Designing a minibinder for thioredoxin domain-containing protein 9 homolog

How can a small helical protein cover a greasy surface while accommodating the charges beside it? That is the problem posed by thioredoxin domain-containing protein 9 homolog isoform X2, from Pentapetalae, where nonpolar side chains on helices and strands lie next to loops bearing arginine and glutamate. All structures and binding outcomes here come from computation, not measurement.

The target sequence, possibly one domain of the protein: MENVQQILENQVLTVAKAMEDKIDDEIAALDRLESDDIEVLREKRIKQMKKMAEKRSRWISLGHGDYSEIPSEKEFFSVVKASDRVVCHFYRENWPCKVMDKHLSVLAKQHIETRFVKIQAEKSPFLAEKLKIVVLPTLAVIKNAKVENYLGRRGGKNRVMWRVKEKERGTIFRL

The starting binder, 79 residues long: MRNFTKKQKEQIAALQKDVDAFREAAEGYGAEEYDKAEEKATRRWIKKYGVEIVFQLIDLEPEEMVEALEKILRGEPPN

Predicted complex (target, then binder):
Amino acid sequence: MENVQQILENQVLTVAKAMEDKIDDEIAALDRLESDDIEVLREKRIKQMKKMAEKRSRWISLGHGDYSEIPSEKEFFSVVKASDRVVCHFYRENWPCKVMDKHLSVLAKQHIETRFVKIQAEKSPFLAEKLKIVVLPTLAVIKNAKVENYLGRRGGKNRVMWRVKEKERGTIFRL
Amino acid sequence: MRNFTKKQKEQIAALQKDVDAFREAAEGYGAEEYDKAEEKATRRWIKKYGVEIVFQLIDLEPEEMVEALEKILRGEPPN
Repeated sequence: MENVQQILENQVLTVAKAMEDKIDDEIAALDRLESDDIEVLREKRIKQMKKMAEKRSRWISLGHGDYSEIPSEKEFFSVVKASDRVVCHFYRENWPCKVMDKHLSVLAKQHIETRFVKIQAEKSPFLAEKLKIVVLPTLAVIKNAKVENYLGRRGGKNRVMWRVKEKERGTIFRL
Repeated sequence: MRNFTKKQKEQIAALQKDVDAFREAAEGYGAEEYDKAEEKATRRWIKKYGVEIVFQLIDLEPEEMVEALEKILRGEPPN
């Protein structure tokens, strides 16, 4: 029994040592680089940082970071064309949808690369029919203008945790 | 996850069974019909379990959907 704790402690120390050795090897490799080589690596990092800042700025300009309502189905299609990743909450005025609004408002700030929107199910009859939206809230997870997942409440013993509509992905976005 | 007493967990589990049975019986309803039937059922559940227990379950379902969503957003499977 004492061996189990010692074995676990030794495994943690072994992993930590291996990580330290890898970092040390990387540092030594950097020390061997010529001054011009270090400048090339630095320029690469600066270029990558600028590229990421440009992505973030573009996401913010598209409305990412906010959780907002879209007024109609027309705007839904504009949103999914403009943003590579979208989560759309189909809602009615009911308590579960209000709870979902609270959660999605937080998630929108945490996932700047994803656009979070909501639309009233009554104002999206075409989408509601195509997605067979009956029970609300329903979340559509969209990537590159295609629905990847649906999450919603279902009848019977189905759990609220997932809903599979894999093969309707192209239909929504082939206007 | 909420901190629930043992009695509250038992009541939520019993309510979940009633909700599951309702949803199975309501399979095939249109959205408006489902909403009306769910409203009536919710009033019955409030009488049976009390308003606090019913609202606790309502909060749990969106939380479970959010957990699945977070896995998808990280590139993980939703289940």

Each candidate mutates the reference, meaning the best binder so far, initially the starting design.

In which direction does D35->Q/D59->E move binding? Binder D35, in helix 2, forms a salt bridge with target R92, while D59, in helix 3, grazes target W95 and V99. Upward: predicted binding improves, and this candidate becomes the reference. The binder shifts, Q35 lies against target R92 and hydrogen-bonds to it, and E59 brushes V99. Glutamine's extra reach may make up for the lost charge, though either mutation could be responsible.

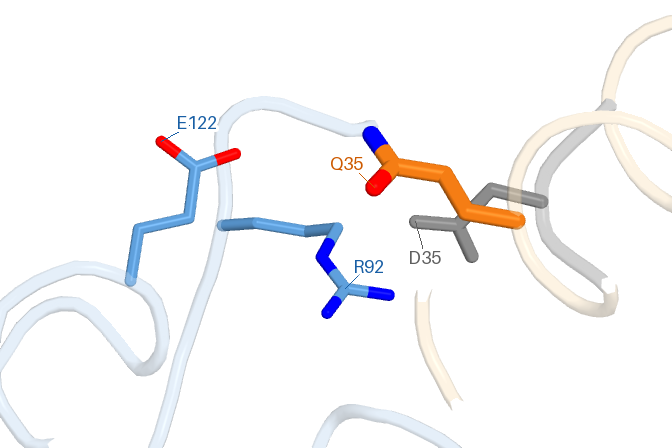
D35->Q near target R92 and E122, with the old side chain in gray, the new one in orange and target residues in blue. In every panel, a dashed line is a polar contact in that particular model; the text counts only contacts that most of the models share.

How does F4->Y/E70->L compare with the reference? Binder F4 sits in a loop with no lasting hold on the target, and E70, in helix 3, rests against target L107. The candidate probably matches the reference in the prediction, so neither mutation is kept. Y4 stays clear, and L70 only skims target L107 and H111, perhaps too lightly for its nonpolar surface to pay off.

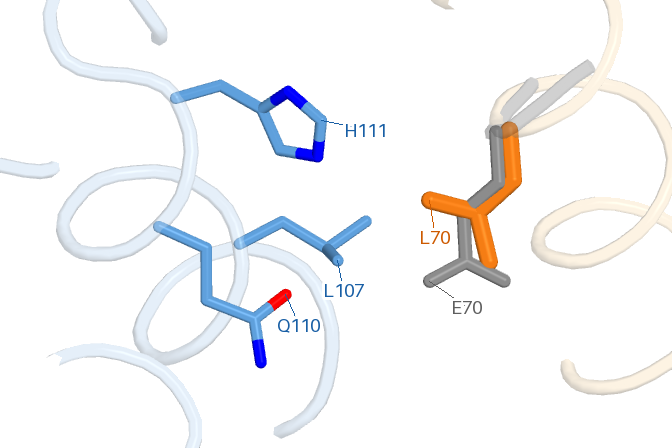
E70->L with target L107, Q110 and H111.

Is F4->Y/K7->E an improvement? Neither binder F4 nor K7, in helix 1, consistently reaches the target. No, it is predicted to be on par, and the reference stands. Both positions remain outside the interface. Elsewhere, binder R23 gains a hydrogen bond to the backbone of target R154 while binder I72 loses target V141, changes that may offset each other.

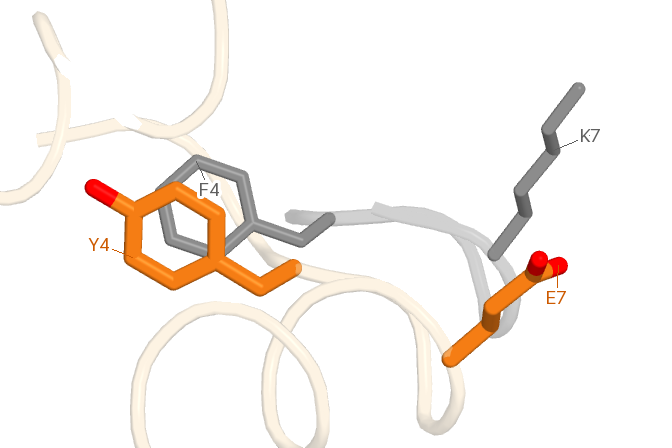
F4->Y/K7->E, with no target residue near enough to draw.

Would I58->V/L69->F help or hurt? Both lie in helix 3, with I58 against target W95 and P96, and L69 against the target's strand residues V87 and L151. They hurt the predicted interaction badly and are dropped. The binder can no longer be placed reliably, so there are no new contacts to read. Valine may fall short, or the rigid phenyl ring may not fit where leucine does.

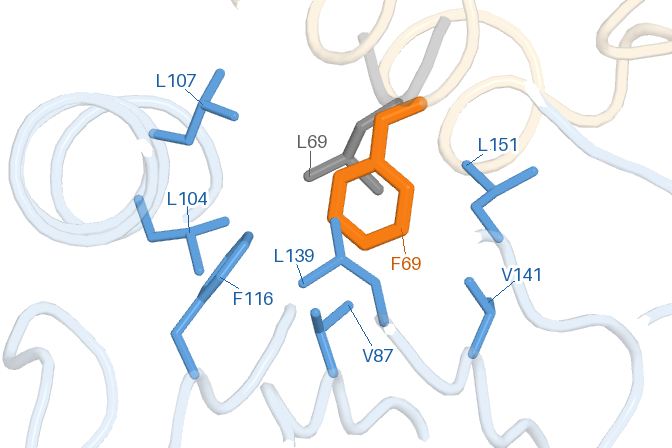
L69->F among target V87, L104, L107, F116 and L151.

Does L73->M/N79->L damage the interface? Binder L73, late in helix 3, leans on target H111, while the terminal N79 makes no regular contact. Yes, predicted binding suffers severely, and the pair is discarded. No dependable binding arrangement emerges. Position 73 is the likelier cause because it touches the target, and flexible methionine may not reproduce leucine's branched shape.

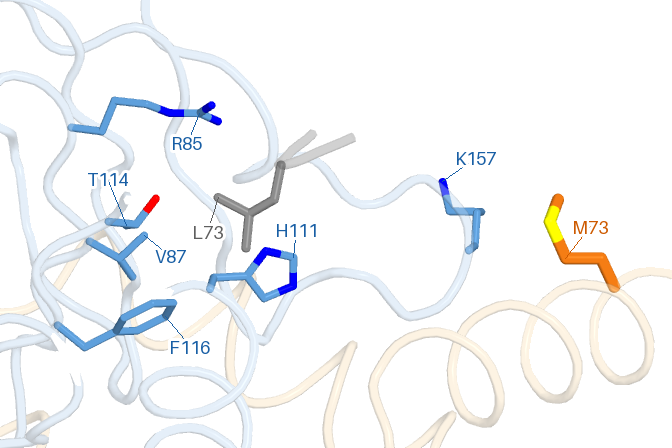
L73->M overlaid on the reference pose, with target R85, V87, H111 and F116.

Which way does Y34->L/I58->P take binding? Binder Y34, in helix 2, covers the target's loop residues V134 and V135, and I58 meets target W95 and P96. Sharply downward in the prediction, so the reference stays. The binder settles in a different position, with L34 just reaching target N158 and P58 grazing L136. Both original sets of contacts are gone. Proline lacks the backbone NH that a helix needs and may distort helix 3, though losing the aromatic ring could also matter.

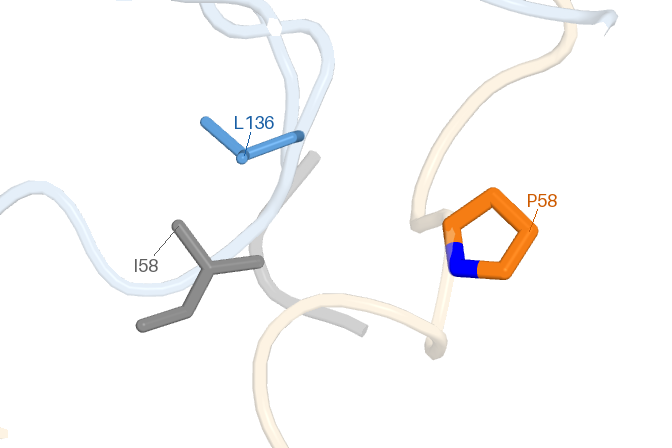
I58->P near target L136, with the old binder overlaid on the new pose.

How does M65->W/L69->W measure up? Binder M65, in helix 3, nestles among target M100, P137, L139, L151 and G152, one turn from L69 and its target partners V87 and L151. It is predicted to underperform the reference by a wide margin and is set aside. The model finds no convincing placement. Two bulky indole rings probably demand more room than this nonpolar surface offers.

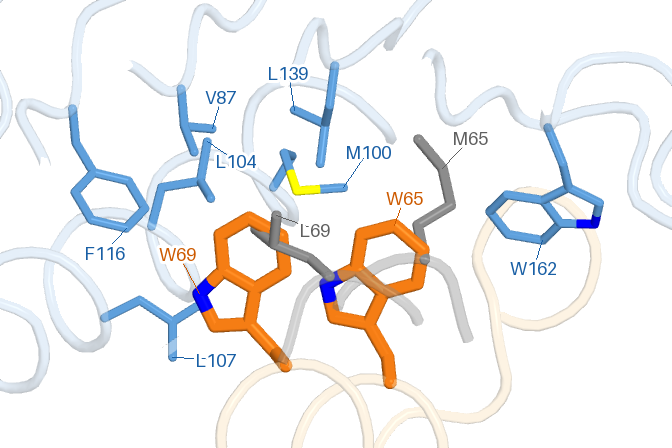
M65->W/L69->W overlaid on the reference pose, with target V87, M100, L104, L139 and W162.

Does A31->V/L73->A improve on the reference? Binder A31, in helix 2, lightly touches target R92, I133 and V134, and L73 contacts target H111. No, it is a large predicted step backward and is not kept. The complex has no trustworthy geometry. Alanine removes most of the side chain that meets H111, while valine is less comfortable in a helix than alanine, so both could contribute.

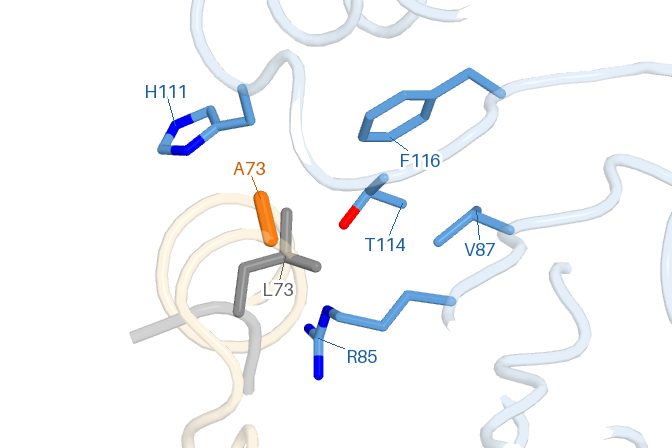
L73->A with target R85, V87, H111, T114 and F116.

Would E64->D help or hurt the interaction? Binder E64 lies in helix 3 without a persistent target partner. It hurts predicted binding, so E64 stays. D64 has no partner either, and the contacts do not explain the loss. Aspartate favors helices less than glutamate does, which might unsettle the segment carrying binder M65.

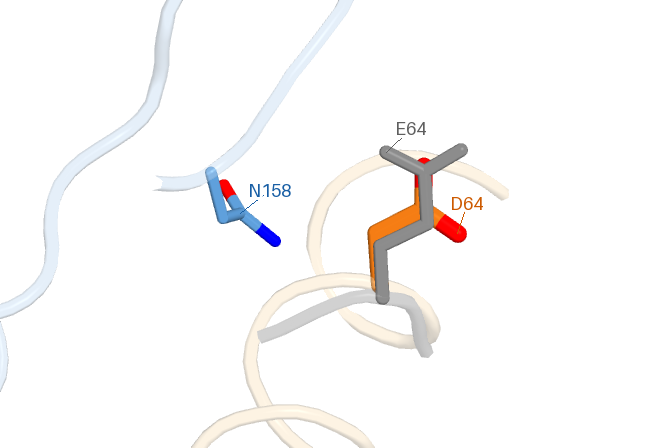
E64->D near target N158.

Does E64->D/L69->I harm the interface? The same shortening at binder position 64 now comes with an isomer of the leucine that meets target V87 and L151. Yes, predicted binding suffers heavily, and the reference is unchanged. The binder's placement becomes uncertain. Since E64->D alone costs less, isoleucine seems to add damage, perhaps because branching next to the backbone puts its bulk in the wrong place.

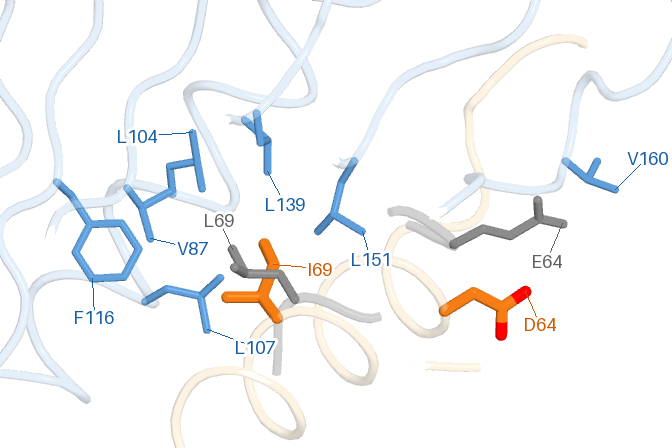
L69->I/E64->D with target V87, L104, L139, L151 and V160.

Where does Y29->E/L69->K send binding? Binder Y29, in the loop before helix 2, brushes target V134, while L69 lies on the target's nonpolar strands. Far downward, by prediction, and the pair is rejected. No credible complex is modelled. Burying lysine's charge against target V87 and L151 would be costly, although the effect of Y29->E cannot be separated out.

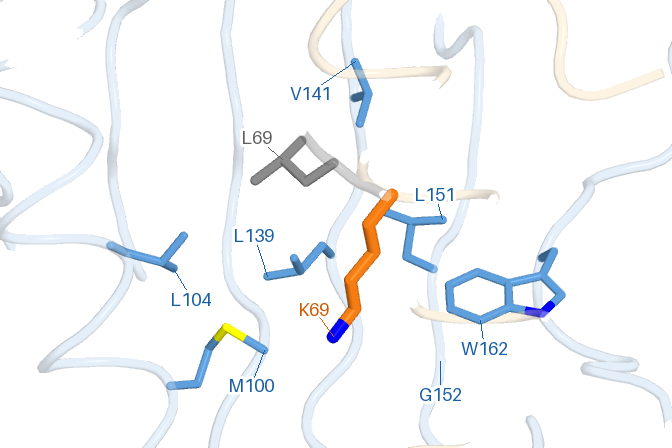
L69->K overlaid on the reference pose, with target M100, L104, L139, V141 and L151.

How does A31->S/L73->N fare against the reference? Binder A31 sits at the fringe of target R92, I133 and V134, and L73 rests on target H111. It is expected to bind far less well and goes no further. Again the binding geometry is unresolved. Polar asparagine joins methionine and alanine in poorly ranked candidates, suggesting that leucine's shape and greasiness both matter at 73, though each comes with a second mutation.

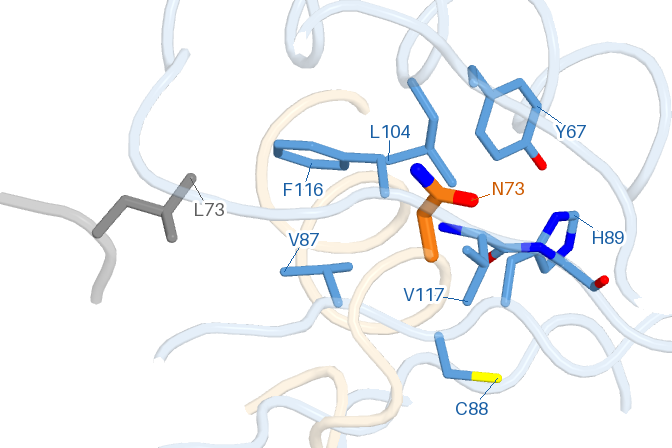
L73->N overlaid on the reference pose, with target V87, H89, L104 and F116.

Is Q16->R/E67->V a step forward? Neither binder Q16, in helix 1, nor E67, in helix 3, has a stable target contact. Yes, it is a predicted improvement, and both mutations enter the reference. V67 still has no partner, and R16 approaches target R154, a like charge that would ordinarily repel it. These contacts do not account for the gain, and neither mutation can be credited alone.

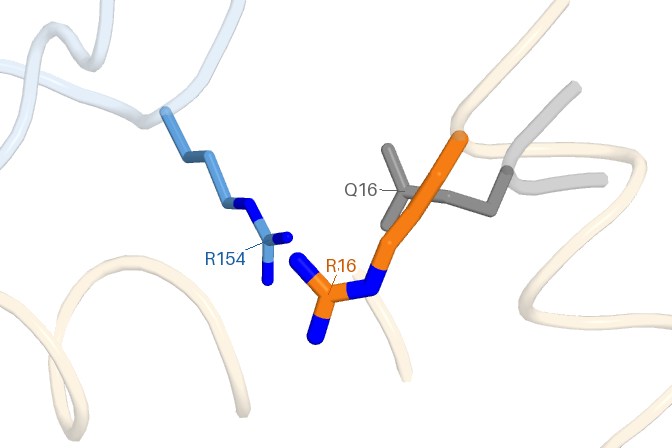
Q16->R near target R154.

Would E38->D/E59->D help or hurt? Binder E38, in helix 2, forms a salt bridge with target R153, and E59 skims target W95 and V99. The predicted interaction is greatly hurt, so both glutamates remain. D38 loses the bridge. D59 hydrogen-bonds to target W95, but binder F55 loses its contact with that ring. Aspartate at 38 is probably too short to reach R153, though the return to D59 may share the blame.

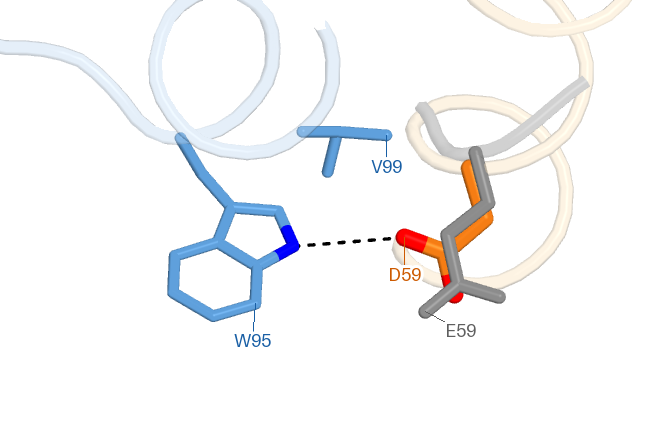
E59->D with target W95 and V99.

Does A31->Y damage the interface? In the present reference, this binder alanine makes only glancing contact with target I133 and V134. No, it is predicted to benefit binding, and Y31 is carried forward. The tyrosine lies against target A121, E122, V134 and L136 and hydrogen-bonds to E122. Binder Q35 gains a hydrogen bond to the backbone of target V134, and binder E39 a salt bridge with target R92. These gains apparently outweigh binder E32 nearing the like-charged target E122 and binder A68 losing target L151. A long ring with a polar tip seems to fill space that alanine leaves empty and that valine or serine could hardly span.

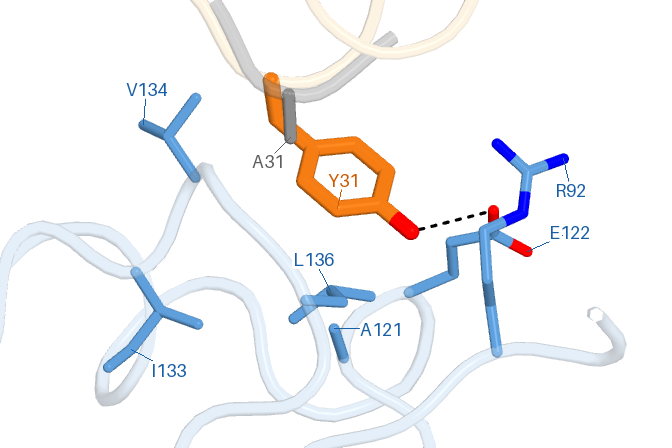
A31->Y with target R92, A121, E122, V134 and L136.

In which direction does E63->L shift binding? Binder E63, in helix 3, lies against target H103. In neither, as computed, so the reference is retained. L63 keeps that contact, suggesting it does not depend on charge. Binder R23, M65 and P78 lose contact with target R154, G152 and M161 respectively, at no evident net cost.

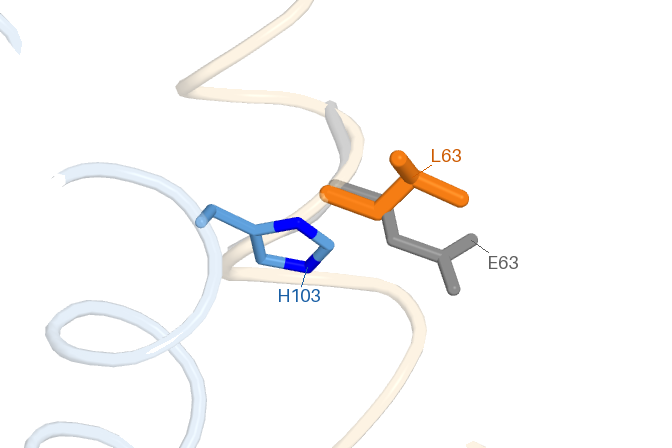
E63->L beside target H103.

How does Y34->V/M65->Y compare with the reference? Binder Y34 spans target V134 and V135, and M65 fits among target M100, P137, L139, L151, G152 and V160. It is predicted to fall far below the reference and is not adopted. V34 retains only target V134, and Y65 only M100 and G152. Binder R23 picks up target V135, but binder V66 loses target M100, and binder E61 no longer rests along target R153. Valine seems too small at 34, and tyrosine, like tryptophan, may be too rigid to follow methionine's path at 65.

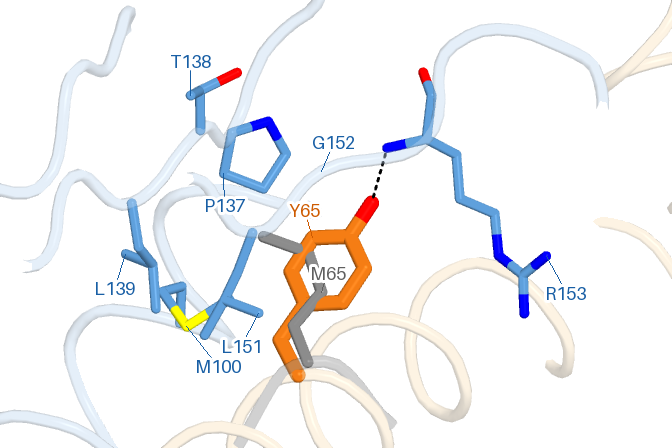
M65->Y with target M100, P137, L139, L151 and G152.

The best design overall carries Q16->R/A31->Y/D35->Q/D59->E/E67->V. It is predicted to bind far better than the starting binder, with a confidently modelled interface.

Its sequence: MRNFTKKQKEQIAALRKDVDAFREAAEGYGYEEYQKAEEKATRRWIKKYGVEIVFQLIELEPEEMVVALEKILRGEPPN

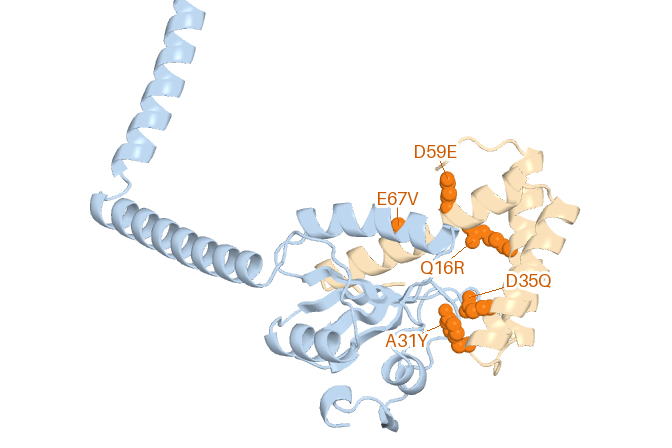
The final complex, with the target in pale blue, the binder in pale orange and side chains that differ from the start as orange spheres.

What, then, does this target want? The predictions favor a closely fitted nonpolar face on binder helix 3: I58 on target W95 and P96, flexible M65 between target M100 and L151, L69 on target V87 and L151, and L73 on target H111, supported by binder P62, V66 and I72. On helix 2 they favor tyrosine at 31, reaching target E122, and at 34, covering target V134 and V135. Around these, binder Q35 and E39 engage target R92, while the long acidic side chains of binder E38 and E61 pair with target R153. Binder positions 4, 7, 63 and 70 tolerate the changes tried.

The predictions argue against aromatic rings at binder positions 65 and 69, charge or altered branching at 69, replacing L73, shrinking Y34, proline at 58, and shortening E38 or E64. Most of these warnings rest on paired mutations, so the individual causes remain inferences. Only the predicted gain from A31->Y and the predicted loss from E64->D are tied to single mutations.